Mutating a nanobody against a TIGR03757 family protein

The target was a TIGR03757 family integrating conjugative element protein from Betaproteobacteria.

Target sequence: MLMHKPTTESNRQLARARRMPWLAGWILAASVHAQPASTDLYRGITKVEVFANSAMVITGGEPLRYQLAIYRLDALKNVEAAINQRLPKTEAAARAYFQANQAEIKKQITPHVLSAANGIALARHYKIDRLPAIVVDGANVIYGVPDVPQALALVQQHRAAAAKR

Starting nanobody, numbered sequentially along the chain: EVQLVESGGGVVQPGGSLRLSCAASGFTISKYYLYWYRQAAGIERELIAAILTSGFTSYVDSVKGRFTISRDNSENTMYLQMNSLRAEDTGLYYCATLNPSRGVFDLDYWGQGTLVTVSS

Predicted starting complex, target first:
């Protein structure tokens, strides 16, 4: 049984930690004040999902360039309040009104109910914990930016940085 | 401790029926919006039915007329009656709740899911 004992050479380990001190980081809060007009803003973007409440103004959505969905997560309570305001004051009259108008009420309200419920499920899936939030391509989450082009610019900067690695 | 527990899933033939239950503990469902979602393999979880605190119900087109969502506040339970089942209804079915009085960032309660398989 032959045993070889090689070893010794040079583990001059490069314990050369580049002593990266705590320059962690510039969290570049990139202040993107001007929208680039270039098609590079939209490169590789296929789906944009916006999560907001009804009071938030979302700007710059371009549904001709990508799939756009805007989910107002408080829409269900606004819908229910609007129904209740239209009901007569007595229970008997309110029941009669609802029965007589149920089909029209369902037709007007169902898209809002389904959209809000889908948005809540998606917000949970993405682990969204603050608004507004913009999710790009199901992967990049941008918080606190209600302007879609600005959010896309941040995504493109992040993708460009990742591509250089 | 808050829990939602789905039950009533199983294997059923096309055209058959199932009734799913979602029992809540640790909170009362009467002040909550209630939902059923389903997830087929390789597809994201989709909403199929909703019932609001007012009793208003909504359904996606693919289940309208076949499925009925309901609640029983005295039993602290919601239900999904599924009739005329089809192969495309196969999937994992989840119940979920939302308290409309809390902020939109507050946690929904979700169940673990119950499996429905429609096959011959």
């Amino acid at each position: 049984m032959l045993m070889h004992k090689p070893t010794t050479e040079s583990n001059r380990q490069l314990a050369r930690a580049r002593r990266m001190p705590w320059l962690a980081g510039w969290i570049l809060a990139a202040s993107v004040h001007a929208q680039p007009a270039s098609t590079d803003l939209y490169r590789g973007i296929t789906k944009v999902e916006v999560f907001a409440n009804s009071a938030m103004v979302i700007t710059g959505g371009e549904p001709l360039r990508y799939q756009l969905a805007i989910y107002r997560l408080d829409a269900l309570k606004n819908v229910e309040a609007a129904i209740n305001q239209r009901l007569p004051k007595t229970e008997a009259a309110a029941r009669a009104y609802f029965q007589a108008n149920q089909a029209e009420i369902k037709k007007q309200i169902t898209p809002h109910v389904l959209s809000a419920a889908n948005g809540i499920a998606l917000a949970r899936h993405y682990k969204i914990d603050r608004l507004p939030a913009i999710v790009v391509d199901g992967a990049n989450v941008i918080y606190g930016v209600p302007d879609v082009p600005q959010a896309l610019a941040l995504v493109q900067q992040h993708r460009a940085a990742a591509a250089k690695r | 401790e808050v829990q939602l527990v789905e039950s009533g899933g199983g294997v059923v033939q096309p055209g058959g029926s199932l009734r799913l239950s979602c029992a809540a503990s640790g909170f009362t469902i009467s002040k909550y919006y209630l939902y059923w979602y389903r997830q087929a393999a390789g597809i994201e979880r989709e909403l199929i039915a909703a019932i609001l605190t007012s009793g208003f119900t909504s359904y996606v087109d693919s289940v309208k007329g076949r499925f009925t969502i309901s609640r029983d506040n005295s039993e602290n339970t919601m239900y999904l009656q599924m009739n005329s089942l089809r192969a495309e209804d196969t999937g994992l079915y989840y119940c979920a709740t939302l308290n409309p009085s809390r902020g939109v960032f507050d946690l929904d309660y979700w169940g673990q899911g119950t499996l429905v398989t429609v096959s011959s």

All structures and binding changes described here were computed predictions, not measurements.

S58F+D108W was worth a look because it improved predicted binding. The starting binder had no reliable placement, but now F58 in CDR2 rested against the target's helical I109, T110 and V113, and W108 in CDR3 against target I120. Covering these largely nonpolar side chains probably helped, though neither mutation was tried alone. This variant became the current lead.

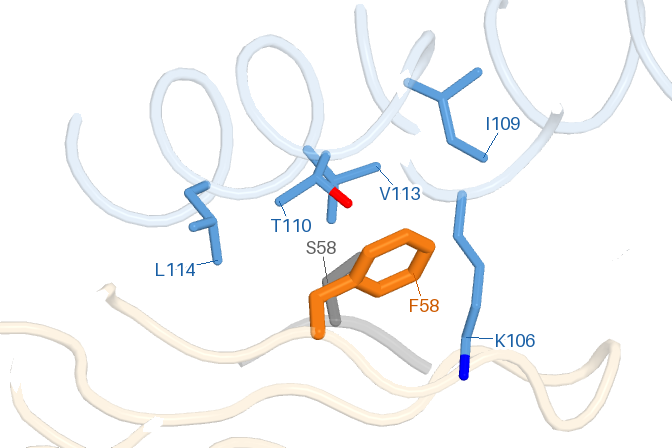
Binder S58F near target I109, T110 and V113, with the old side chain gray, the new one orange and target residues blue. Each close-up shows one of several predicted models, with close polar atoms joined by dashes; only those that persist from model to model count as bonds in the text.

With T53R+F58E+V104M in place, the binder was predicted to bind about as well as the current lead. Its R53 and E58 formed salt bridges with target E80 and K106, respectively, and its M104 reached beyond target L73 to N53, D74 and L131. These gains may have offset the lost packing on target I109 and V113. The mutations were not kept.

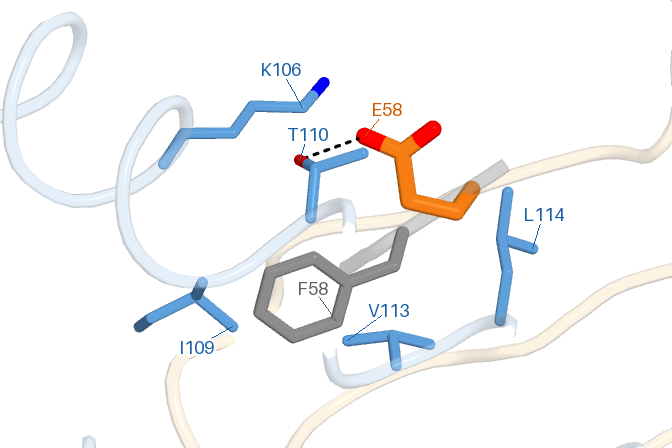
Binder F58E near target K106, T110 and V113.

Given F58K+W108D, the variant was expected to fall far short of the current lead. Charged groups replaced the rings that had covered target I109, V113 and I120, and the binder could no longer be placed reliably. Burying charges on that nonpolar surface was probably costly.

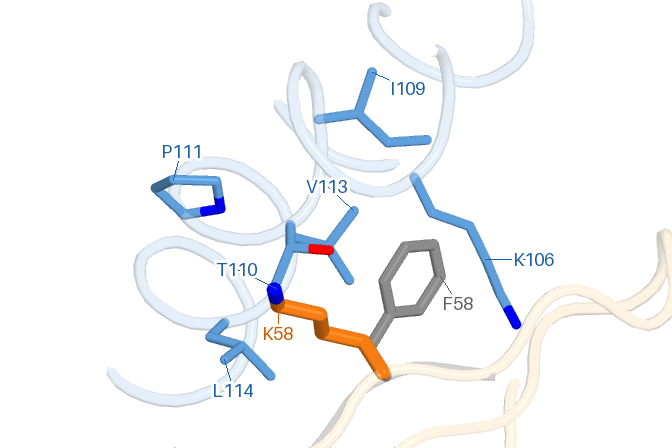
Binder F58K, overlaid on the earlier pose, near target K106, I109 and V113.

L52H+S54T appeared detrimental to predicted binding. In CDR2, L52 had lain against target E80 and V113, while S54 only grazed E80. Polar histidine may have suited that spot less than leucine, but there was no dependable pose to show why.

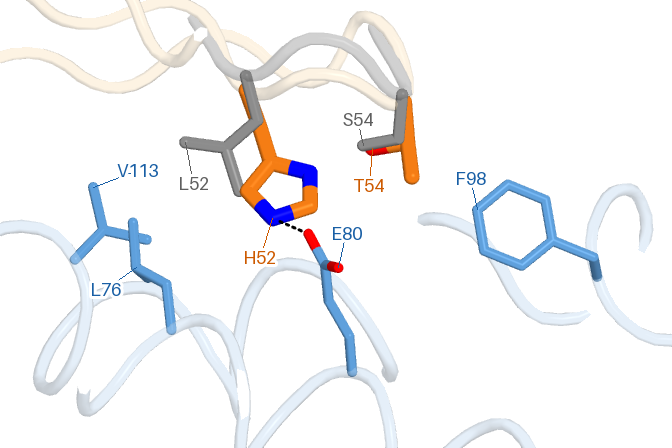
Binder L52H+S54T near target L76, E80 and V113.

If tested, Y59H+F105L was predicted to come out ahead of the current lead. The binder shifted, and its residue 59 brushed target K106 instead of L114. In CDR3, L105 gave up target L73 and added R130 to its contacts along the target loop from I128 to L131. Leucine may have fitted that loop better, although its effect was not isolated. Both mutations were kept.

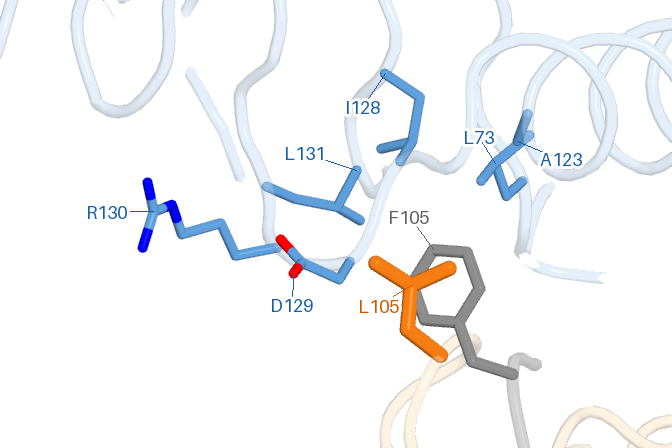
Binder F105L near target L73 and I128 through L131.

F56Q+Y109W merited a look because it impaired predicted binding. Binder F56 in CDR2 had nestled among target F98, Q102 and I105, whereas glutamine scarcely reached F98. In CDR3, W109 found a new contact with target M3, but the pose moved and binder T53 and S54 lost hydrogen bonds to target E80. Removing the ring at 56 plausibly loosened CDR2.

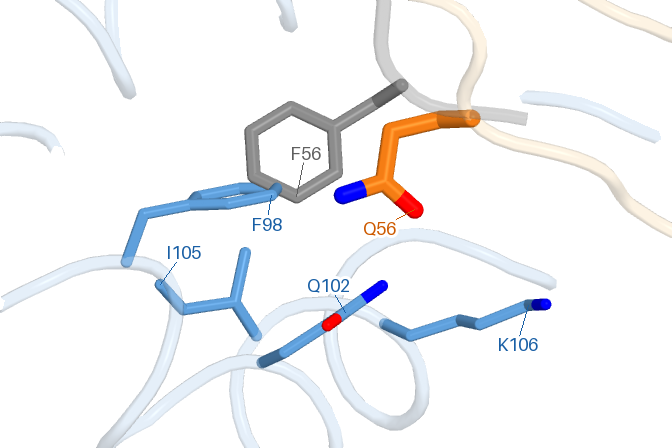
Binder F56Q near target F98, Q102 and I105.

With S54N in place, modelled binding was far better. Serine at this CDR2 position had hydrogen-bonded only to target E80. Asparagine kept the backbone bond, packed against target E80 and F98, and hydrogen-bonded to target N84, while binder T57 gained a backbone bond to target Q102. The longer amide apparently supplied both reach and polarity. This variant became the current lead.

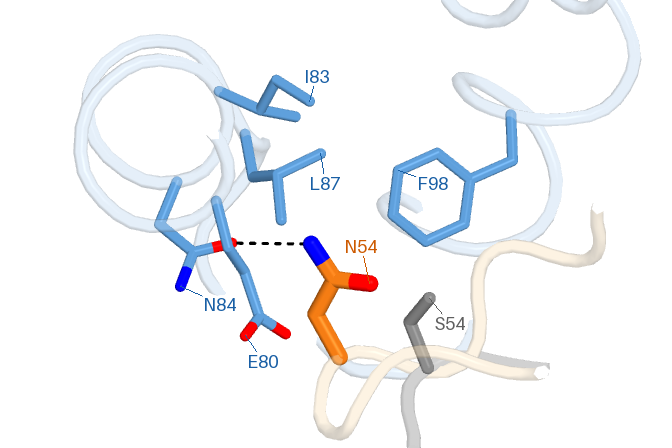
Binder S54N near target E80, N84 and F98.

Given N54M+F58H, binding was expected to drop far below that of the current lead. Binder M54 added packing on target I83 but lost the bond to N84. Binder H58 touched target V113 and L114, leaving K106, I109 and T110. Backbone bonds from binder T57 and H59 also disappeared, suggesting a wider loosening of CDR2.

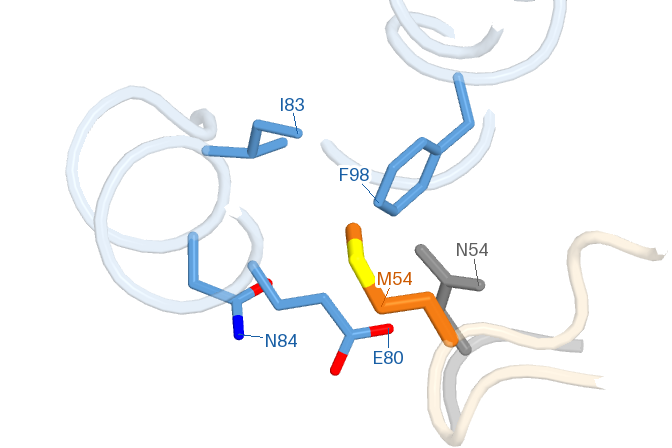
Binder N54M near target E80, I83 and N84, with the old binder overlaid on the new pose.

N54L alone appeared harmful to modelled binding. Like methionine, leucine met target E80, I83 and F98 without bonding to N84. The pose shifted, and binder F56 and T57 lost contacts with target Q102. Since leucine is close to asparagine in size, the missing polar group was a likely cause.

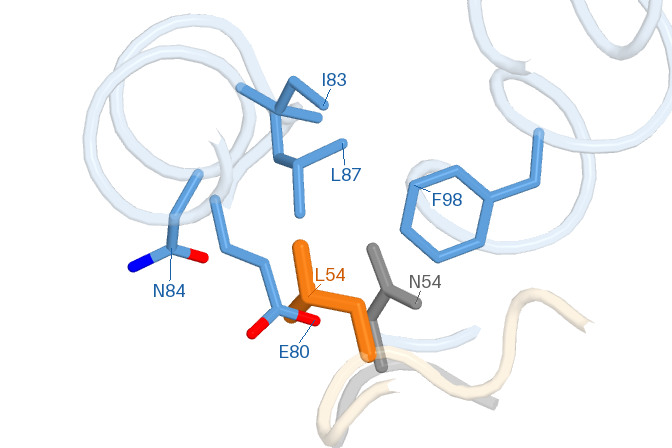
Binder N54L near target I83, N84 and F98, with the old binder overlaid on the new pose.

In a test, S101D would be expected to finish about level with the current lead. This CDR3 position had lacked a steady partner, and aspartate formed a salt bridge with target K77, while binder L105 lost contact with target R130. Surface salt bridges often barely repay the cost of displacing water, which may have applied here. It was not kept.

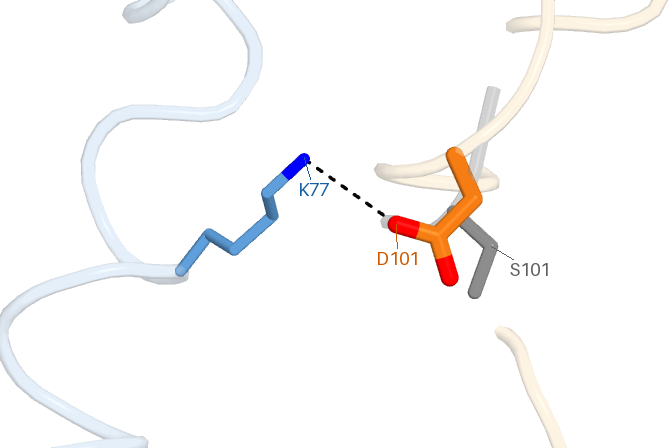
Binder S101D near target K77.

L98Q+L107N+W108Y, all in CDR3, deserved a look because it improved predicted binding. Binder residue 98 left target I120 and only skimmed L76, and binder residue 107 still had no steady partner. Binder Y108 held target I120 but gave up L73 and A123. The benefit may have arisen in the framework, where E44 gained packing on target L122 and H125, and R45 on target A121, since the local contacts did not explain it. All three mutations joined the current lead.

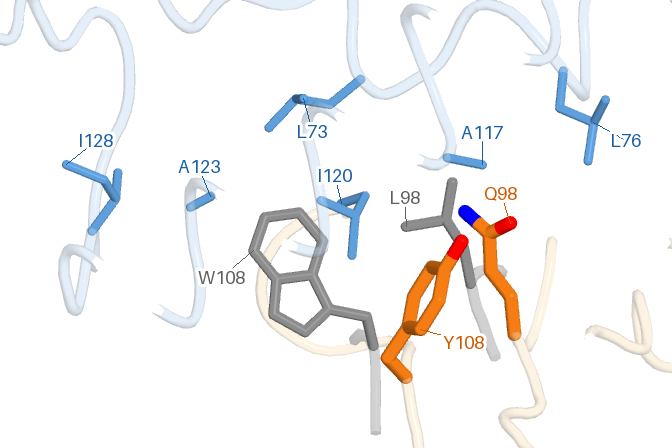
Binder L98Q+W108Y near target L76, I120 and A123.

With L52Y+N54L in place, the binder was predicted to bind worse. Its residue 52 moved from target L76 and E80 to I109, T110 and V113, and its L54 retained only target F98. The tyrosine's new contacts apparently did not make up for CDR2's lost hydrogen bonds to target E80, N84 and Q102.

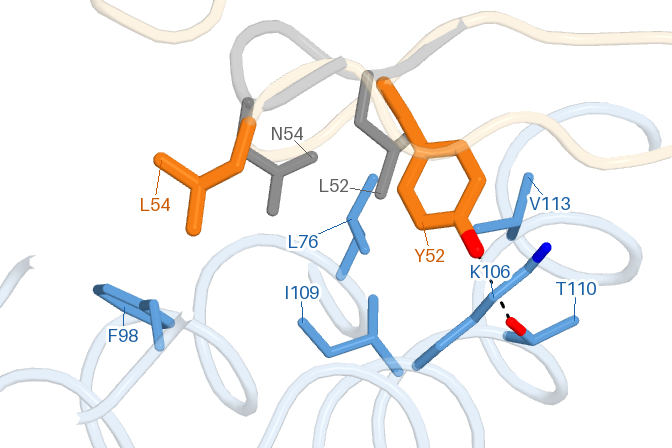
Binder L52Y+N54L near target F98, T110 and V113, with the old binder overlaid on the new pose.

Given N54S+F56I+V104P, the variant was expected to trail the current lead by a wide margin. Binder F56 had spanned target F98, Q102, I105, K106 and I109, but isoleucine reached only F98. Serine lost the bond to target N84, and proline in CDR3 lost target D74. Every mutation shed contacts, so none could be blamed alone.

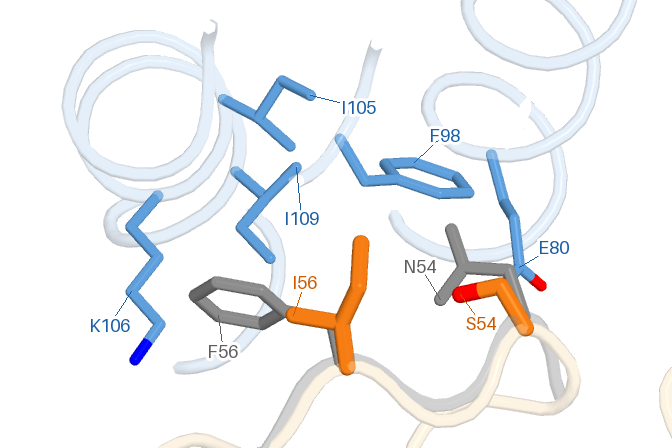
Binder N54S+F56I near target E80, F98 and I105, with the old binder overlaid on the new pose.

N54T+Y108V appeared unfavorable for predicted binding. Threonine stayed bonded to target E80 but missed N84 and F98, while valine still touched target I120. The binder's framework also lost contacts with target A121 and N118. Either shorter side chain could have contributed.

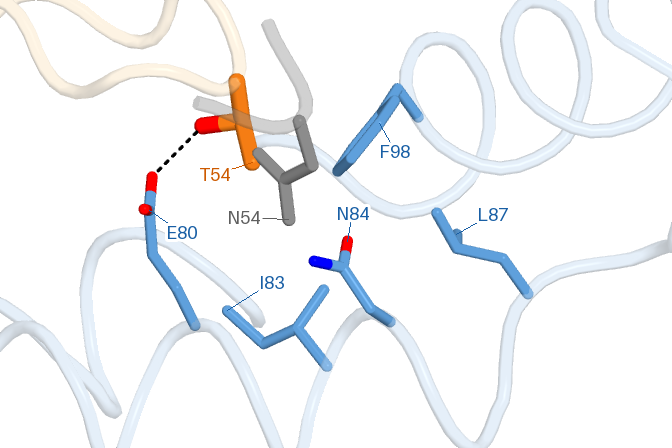
Binder N54T near target E80, N84 and F98.

If tested, Y35L+N54S+F56Y was expected to roughly match the current lead. In CDR1, L35 only brushed target L76, where tyrosine had packed, and binder S54 lacked the bond to target N84. Binder Y56, however, preserved most of the ring's contacts, added target I83 and hydrogen-bonded to the backbone of target K106, which may have compensated. The current lead stayed unchanged.

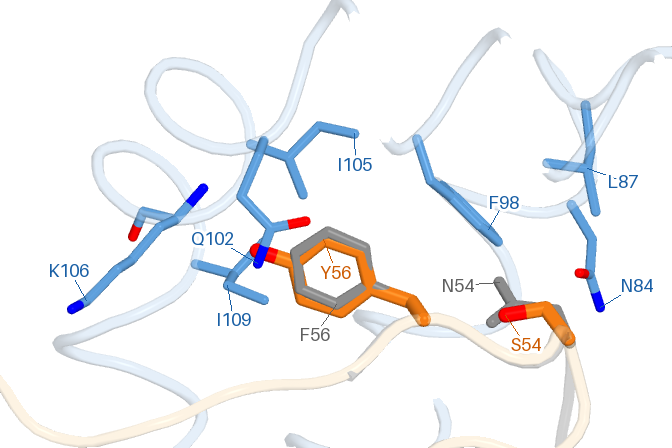
Binder N54S+F56Y near target N84, F98 and K106.

F58K was worth a look because it sharply impaired predicted binding. Phenylalanine had covered target K106, T110, V113 and L114. Lysine bonded to the target backbone at K106 and I109 and lay against I109 and L114, but left T110 and V113. Lost ring packing and a positive charge near target K106 probably both hurt, consistent with glutamate having been tolerated here in an earlier combination.

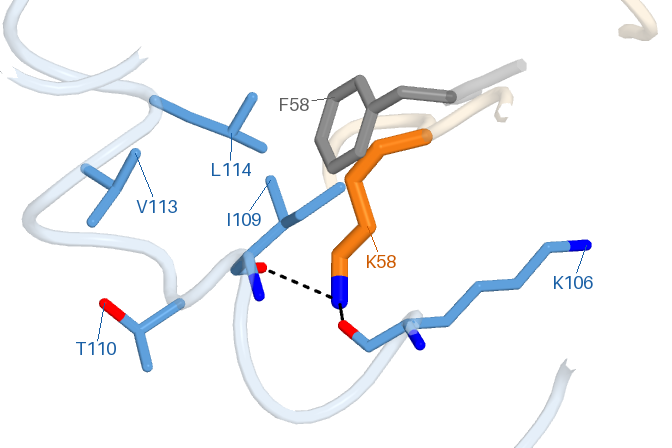
Binder F58K near target K106, I109 and L114.

With Y35W+L52Y in place, computed binding was far worse. Both larger side chains kept their old partners, with binder W35 adding target A117 and binder Y52 adding target V79. Yet binder N54 lost its packing on target E80 and F98, and binder E44 on target H125. The extra bulk may have propped the surfaces apart.

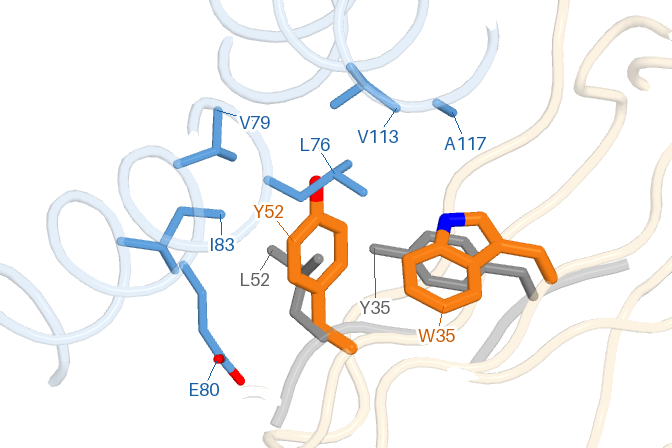
Binder Y35W+L52Y near target L76, V79 and A117.

G55K+F56R+P100D appeared severely detrimental to predicted binding, and no reliable pose emerged. Binder G55 had just grazed target F98, binder F56 had covered the patch around it, and P100 in CDR3 had made a backbone hydrogen bond to target K77. Long, charged side chains probably suited that largely nonpolar patch poorly, though losing the rigid proline could also have mattered.

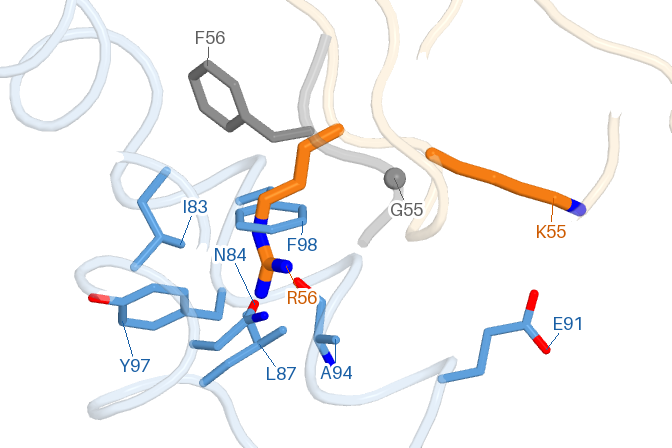
Binder G55K+F56R, overlaid on the earlier pose, near target I83, L87 and F98.

The best design overall carried S54N+S58F+Y59H+L98Q+F105L+L107N+D108Y relative to the start. It had a confidently modelled interface and was predicted to bind far better than the starting nanobody.

Final sequence: EVQLVESGGGVVQPGGSLRLSCAASGFTISKYYLYWYRQAAGIERELIAAILTNGFTFHVDSVKGRFTISRDNSENTMYLQMNSLRAEDTGLYYCATQNPSRGVLDNYYWGQGTLVTVSS

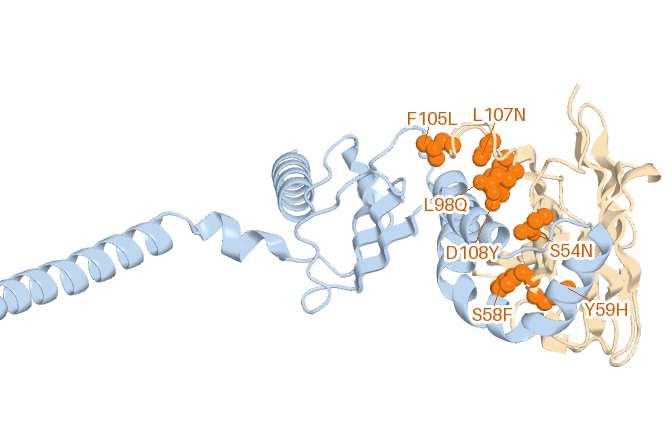
The final complex, with the target pale blue, the binder pale orange and side chains that differ from the start as orange spheres.

The predictions favored a binder whose CDR2 lay closely against the target's helices. Asparagine at binder position 54, touching target E80, N84 and F98, gave the clearest single gain, although serine was tolerated alongside Y35L+F56Y. Binder position 56 did best with phenylalanine or tyrosine over target F98, I105 and I109, position 58 with phenylalanine over target T110 and V113, and position 52 with leucine. In CDR3, L105 along the target loop and Y108 on target I120 were favored, but only as parts of combined changes. Framework contacts from target A117 to H125 extended the interface.

The predictions disfavored lysine at binder position 58 and leucine at 54, along with combinations that put methionine or threonine at 54, removed the ring at 56 or 108, or placed a ring at 52. Variants with added salt bridges brought no clear gain. The favored pattern was aromatic cover on the target's nonpolar helical surfaces, with CDR2's hydrogen bonds to target E80 and Q102 left intact.